Q: How can a small helical protein cover a patch of greasy side chains while accommodating the polar groups among them? The patch belongs to a HicB family antitoxin from a type II toxin-antitoxin system of Cyanophyceae, and the binder is a 91-residue minibinder.

Target: MEFYSVVLRKSSGYWVALCLENGIVAQGDNPEQSISKLQEAIESFLLVCETEEKVDQSPISILELHEFLTIDEDNKSNSYELRKVYA

Starting binder: SFSSLMREVKKLAKEVIEYIKETDIKEEYRDELIKMLNEIIEAKSKEEIKERLEKLEKRLDEIEETGDPGALAALIYAYVFVFITIWLLSQ

Computed backbone of the complex, before any changes:
């Protein structure tokens, strides 16, 4: 059984989803849409990986994570969720 | 090599510790996580790293189950430390 570890950030009008295993990001109008768009982006990324074979599939860096968690830090309305998204 | 692996793990652990200190996690959990991270960078073998990572991940799950929203950011940093370190072990 495979899943992706996804961090969701609620910004002031939209949601942003981050996949920890590959650093891919997507946004949507609600949590479910952001995850759906993230899954589409992951599928496109995987297709490129099969055709080029040189694409790096490393997890997110801690610097990238820090930037994601602290973007719009002055706005205390940000909230986060951690989810498993099954494929 | 083990030496190059530990250099990367040590660098990562130090960054994660600094970020955890800036979160709202309760002091007792914060201090516990930092101690566990330091124990990982003192490991003498890949087997010890794996064992200590498993202990850390289990503890993160337990802290998450308390439902304390103040802990969430620190837990995310620590989970990502586990993910990246496991990836480094596989190289």
């Amino acid at each position: 059984m495979e899943f992706y570890s996804v961090v969701l950030r609620k910004s002031s009008g939209y949601w942003v989803a981050l996949c920890l295993e590959n650093g891919i990001v997507a946004q949507g109008d609600n949590p479910e849409q952001s995850i759906s768009k993230l899954q589409e982006a992951i599928e496109s990324f995987l297709l490129v990986c099969e055709t080029e074979e040189k694409v790096d599939q490393s997890p997110i860096s801690i610097l990238e994570l820090h930037e994601f968690l602290t973007i719009d830090e002055d706005n205390k309305s940000n909230s986060y969720e951690l989810r498993k998204v099954y494929a | 090599s083990f030496s190059s692996l530990m250099r990367e793990v040590k660098k990562l652990a130090k960054e994660v510790i600094e970020y955890i200190k800036e979160t709202d996690i309760k002091e007792e959990y914060r201090d516990e996580l930092i101690k566990m991270l330091n124990e990982i960078i003192e490991a003498k073998s890949k087997e010890e790293i794996k064992e200590r990572l498993e202990k850390l991940e289990k503890r993160l799950d337990e802290i998450e189950e308390t439902g304390d929203p103040g802990a969430l950011a620190a837990l995310i940093y620590a989970y990502v430390f586990v993910f990246i370190t496991i990836w480094l072990l596989s190289q």

A: In the starting model, binder helix 4 lies across the patch, while helix 1 meets target I62 and H66. All structures and binding effects here come from computation rather than measurement. Each variant is compared with the parent, the best design so far.

Q: Binder W87, in helix 4, rests on target loop residues S58 and P59. Would the W87L variant bind less well than the parent?

A: Yes, far less well, by prediction. No reliable pose emerges, so the new contacts are unknown, but leucine may be too small to stand in for the broad indole ring.

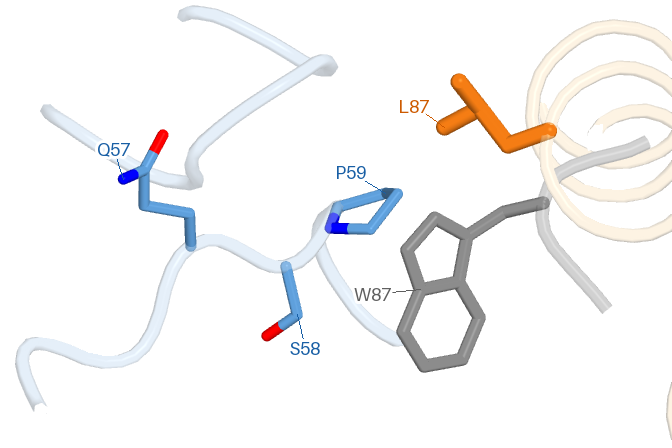
W87L near target Q57, S58 and P59, with the old side chain gray, the new one orange and target residues blue. In every panel, a dashed line is a polar contact in that particular model; the text counts only contacts that most of the models share.

Q: Would W87A, at the same loop contact, bind weaker or stronger?

A: Weaker, the prediction says. Its pose is also uncertain, though a methyl group presumably offers the loop little surface.

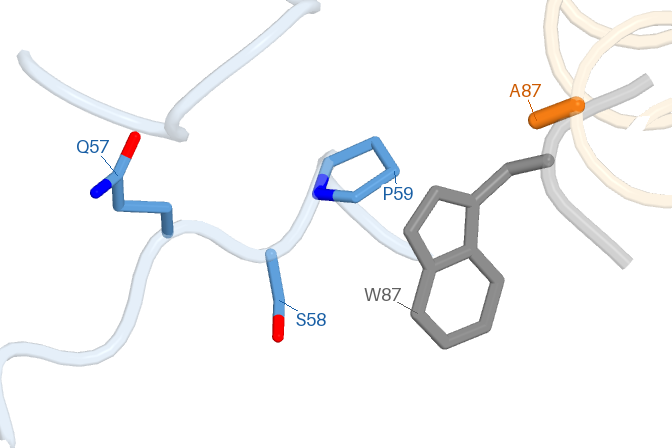
W87A near target Q57, S58 and P59.

Q: Binder Y77, in helix 4, touches target L65, H66 and L69 and hydrogen-bonds to H66. Any binding penalty from Y77F?

A: Yes, a predicted penalty. There is no dependable structure, but phenylalanine lacks the hydroxyl, which suggests that the hydrogen bond matters.

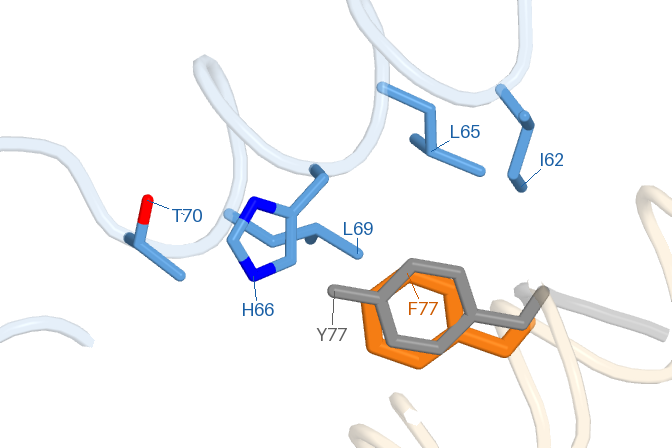
Y77F near target L65, H66 and L69.

Q: Its neighbor I76 sits against target V7, L65 and L69. Is I76W tolerated without loss of affinity?

A: No, much of the predicted affinity is lost. The binder cannot be placed with confidence; tryptophan may be too bulky for this spot.

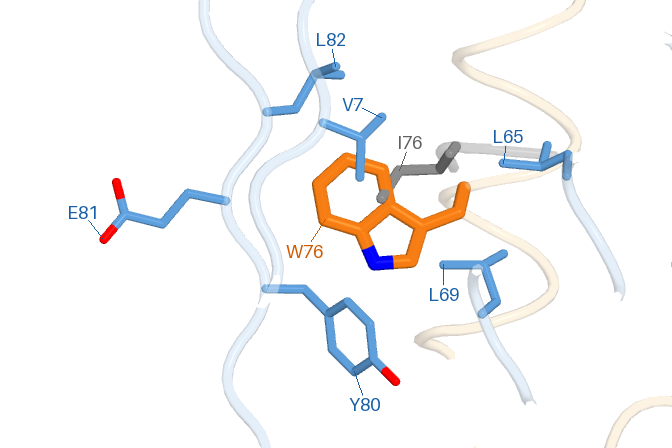
I76W near target V7, L65 and L69.

Q: Binder V80, a helical turn along, contacts target L20, I62 and L65. Does V80A strengthen or weaken the complex?

A: It greatly strengthens the modelled complex, and this variant becomes the parent. Alanine only grazes target I62 and L65, so added contact here is no explanation. Perhaps valine crowds the interface, and alanine also suits a helix better.

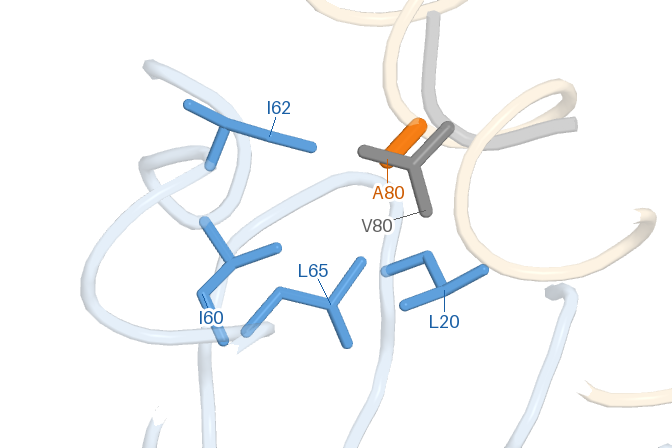
V80A near target L20, I62 and L65.

Q: Binder A73, also in helix 4, has no consistent target contact. Is binding lost with A73L?

A: No, predicted binding is gained, and A73L is carried forward. Leucine reaches target L69 and Y80, probably burying hydrophobic surface that alanine leaves open, although binder I76 loses a contact with target L20.

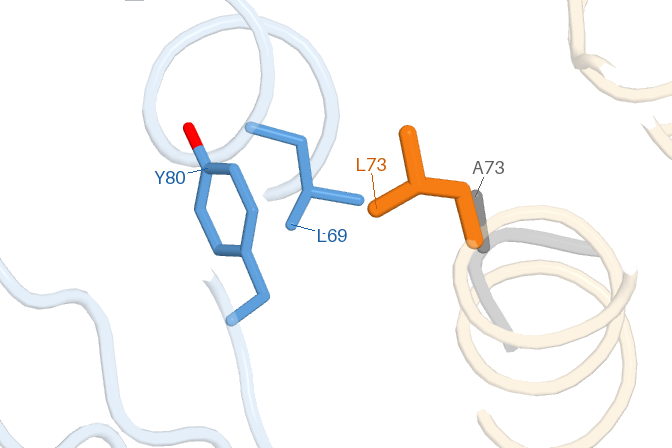
A73L near target L69 and Y80.

Q: Binder W87 still lies on target S58 and P59. Would W87I bind less well than this parent?

A: Yes, it is expected to bind far less well. Isoleucine keeps target P59 but not S58, and binder E15 loses target I62. A compact branched side chain apparently cannot span the loop.

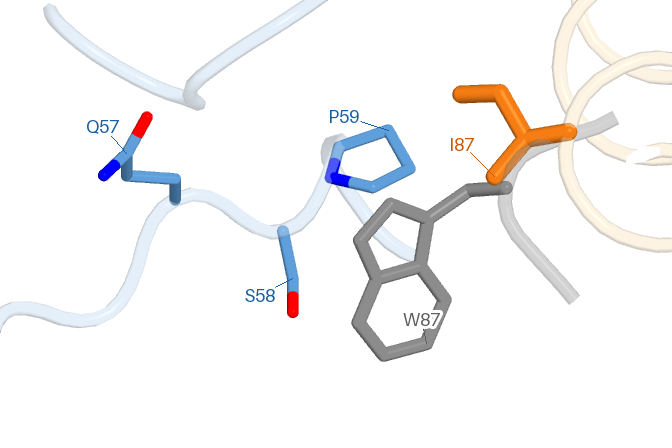
W87I near target Q57, S58 and P59.

Q: Binder L72, in helix 4, leans on target Y80. Would L72F bind weaker or stronger?

A: Much weaker, as computed. Phenylalanine still meets target Y80, and new contacts appear, including a salt bridge from binder E57 to target K84. But binder L73, I76 and F83 lose target Y80, V7 and L20, respectively, so the ring may push the helix out of its seat.

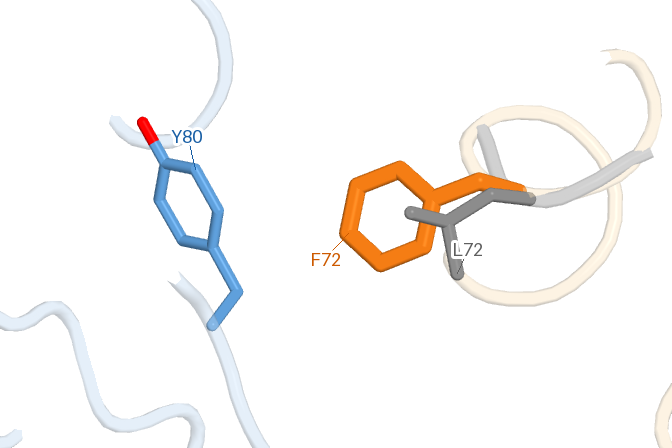
L72F near target Y80, with the old binder overlaid on the new pose.

Q: Binder F83, in helix 4, covers target S5, L20 and E21. Any penalty from F83P?

A: None; it's a predicted bonus, and F83P joins the parent. Proline keeps only target E21. The contacts don't explain the gain, especially as proline usually strains a helix.

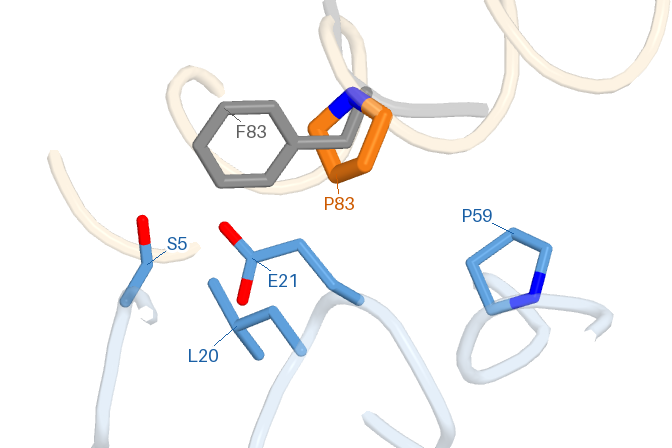
F83P near target S5, L20 and E21.

Q: Binder D61, in helix 3, just brushes target K84. Is D61Y tolerated?

A: Yes, with predicted affinity about unchanged, so the parent stays. Tyrosine finds no lasting contact, suggesting that this position contributes little.

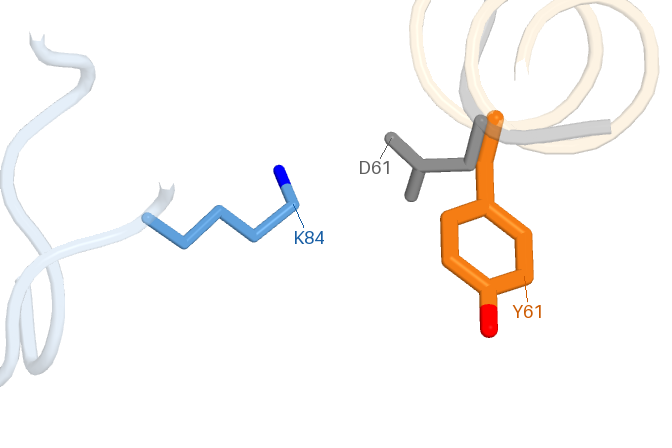
D61Y near target K84.

Q: Binder A80 now lightly touches target L20, I62 and L65. Does A80E strengthen or weaken the complex?

A: It weakens it in the prediction. Glutamate presses against all three and target I60. Binder Y79 gains target K84 and binder P83 gains target P59, while binder L73 loses target Y80. Putting bulk and charge among hydrophobic residues probably costs more than the added contacts return.

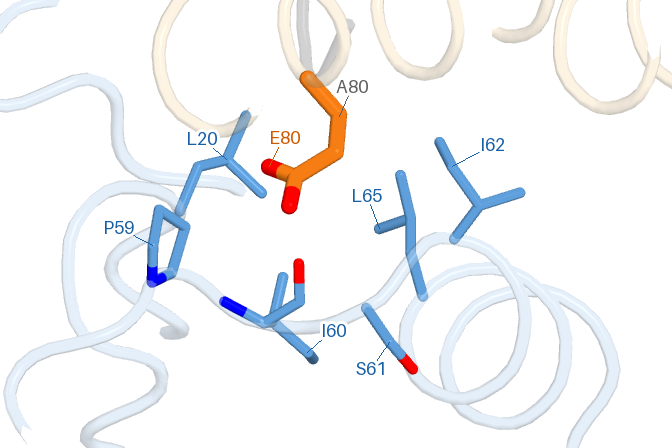
A80E near target L20, I60, I62 and L65.

Q: Binder Y19, in helix 1, lies against target I62 and H66. Is binding lost with Y19Q?

A: No, computed binding is preserved, though the replacement isn't kept. Glutamine touches and hydrogen-bonds to target H66, which may offset losing target I62 and the contact between binder L73 and target Y80.

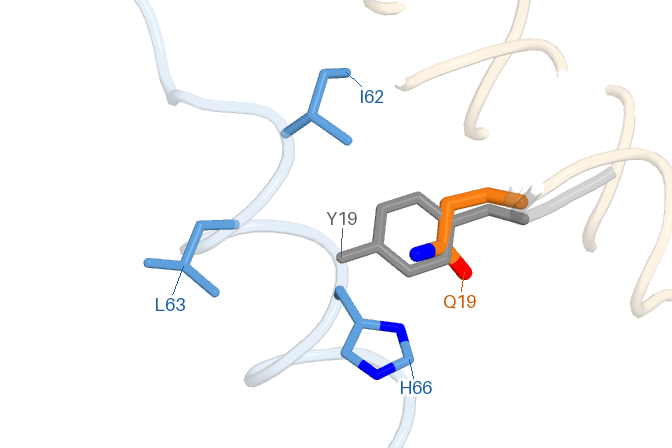
Y19Q near target I62 and H66.

Q: Binder I76 now contacts target V7, L65, L69 and L82. Would I76W bind less well in this background?

A: Yes, far less well in the model. Tryptophan gives up target L65 and reaches target Y80 and E81. Binder P83 gains target S5, but binder L72 and L73 both lose target Y80, so the large ring seems to displace its neighbors.

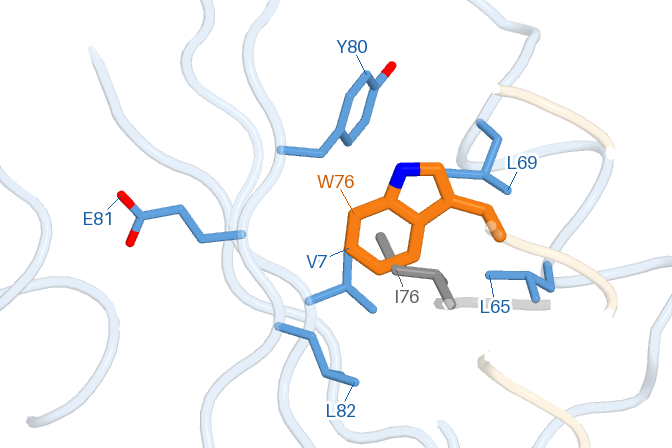
I76W near target V7, L69, Y80 and L82.

Q: Binder L12, in helix 1, touches target I62. Would L12Y bind weaker or stronger?

A: Probably neither; the predictions are roughly equal, and leucine stays. Tyrosine meets target S61 instead, while binder A80 and P83 pick up target L20, plausibly an even trade.

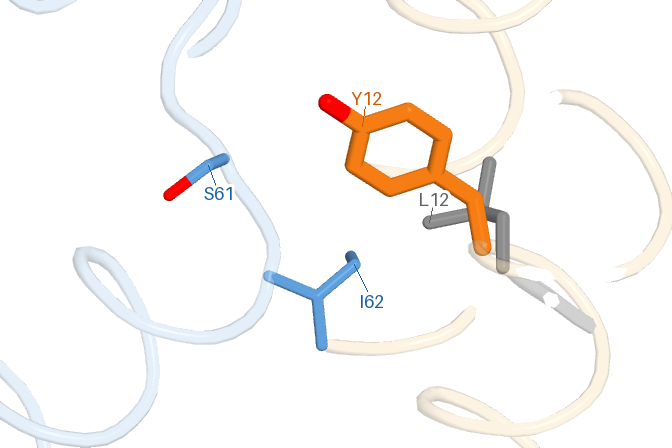
L12Y near target S61 and I62.

Q: With binder W87 on target S58 and P59 in the current parent, is there any penalty from W87L?

A: Yes, a large predicted penalty. Leucine holds only target P59, as isoleucine does, which supports the idea that this loop needs a broad ring.

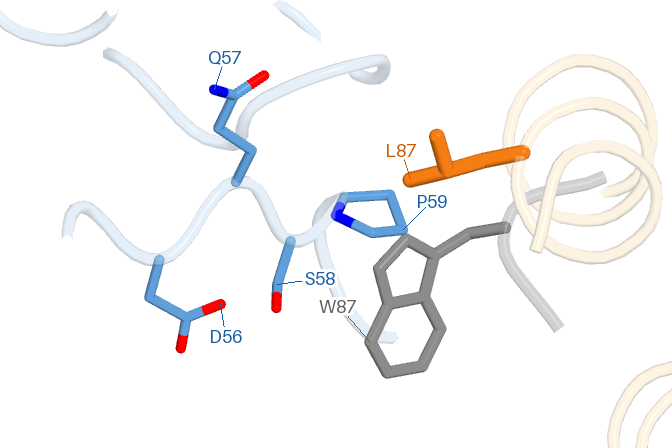
W87L near target D56, Q57, S58 and P59.

Q: Binder E22, in helix 1, makes no regular target contact. Is E22H tolerated?

A: Yes, with computed affinity much the same, and the parent is retained. Histidine doesn't engage the target either. Binder W87 gains a hydrogen bond to the backbone of target Q57, without evident benefit.

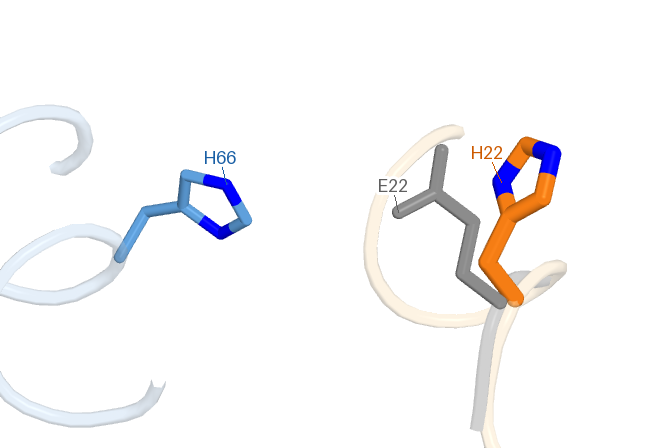
E22H with target H66.

Q: Binder Y77 still contacts target L65, H66 and L69, with its hydrogen bond to H66. Does Y77Q strengthen or weaken the complex?

A: It weakens the predicted complex. Glutamine keeps only target L69, which binder L73 loses, although binder I84 gains target I60. Taken with Y77F, this suggests that both ring and hydroxyl count.

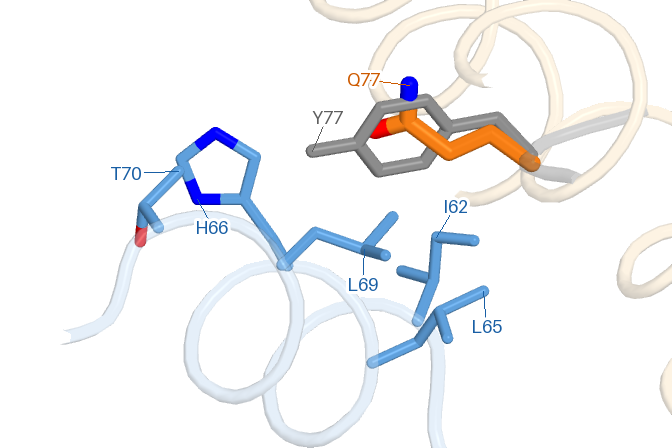
Y77Q near target L65, H66 and L69.

Q: E22K reverses the charge at binder E22, which has no stable partner on the target. Is binding lost?

A: No, it's predicted to be preserved, and the parent stands. Lysine also makes no lasting contact, so this position probably lies outside the working interface.

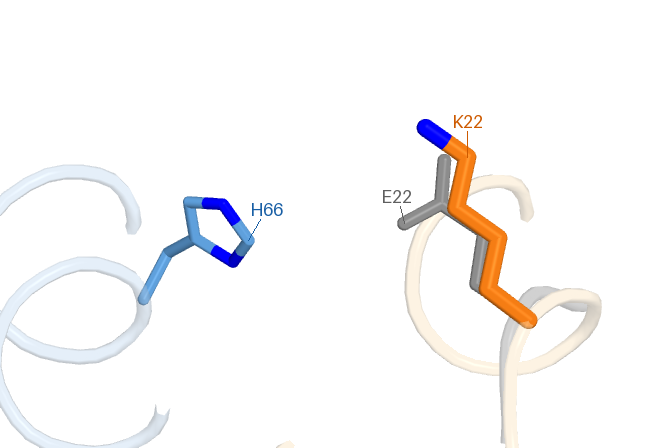
E22K with target H66.

Q: Which design comes out best overall?

A: V80A+A73L+F83P, which is predicted to bind far better than the start, with a confidently modelled interface.

Its sequence: SFSSLMREVKKLAKEVIEYIKETDIKEEYRDELIKMLNEIIEAKSKEEIKERLEKLEKRLDEIEETGDPGALLALIYAYAFVPITIWLLSQ

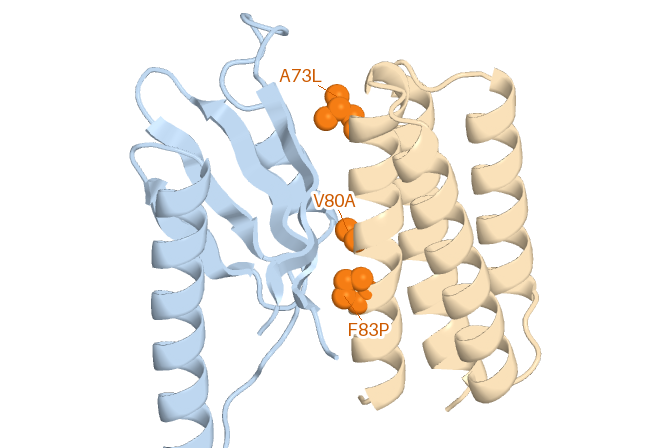
The whole final complex, with the target pale blue, the binder pale orange and the side chains that differ from the start as orange spheres.

Q: What does this target want from a binder?

A: The predictions favor a closely fitted, largely hydrophobic helix 4, supported by helix 1 around target I62 and H66. On the binder, they favor tryptophan at 87 across target S58 and P59, and tyrosine at 77 to hydrogen-bond with target H66. Medium aliphatic side chains suit binder positions 72, 73 and 76, which together cover target V7, L65, L69, Y80 and L82. Binder position 80 does best with little alanine, and proline is preferred to phenylalanine at 83 for unclear reasons. Binder positions 12, 19, 22 and 61 accept the replacements tried without predicted gain.

The predictions argue against shrinking binder W87, removing the ring or hydroxyl of binder Y77, adding aromatic bulk at binder 72 or 76, and placing a larger or charged side chain at binder 80.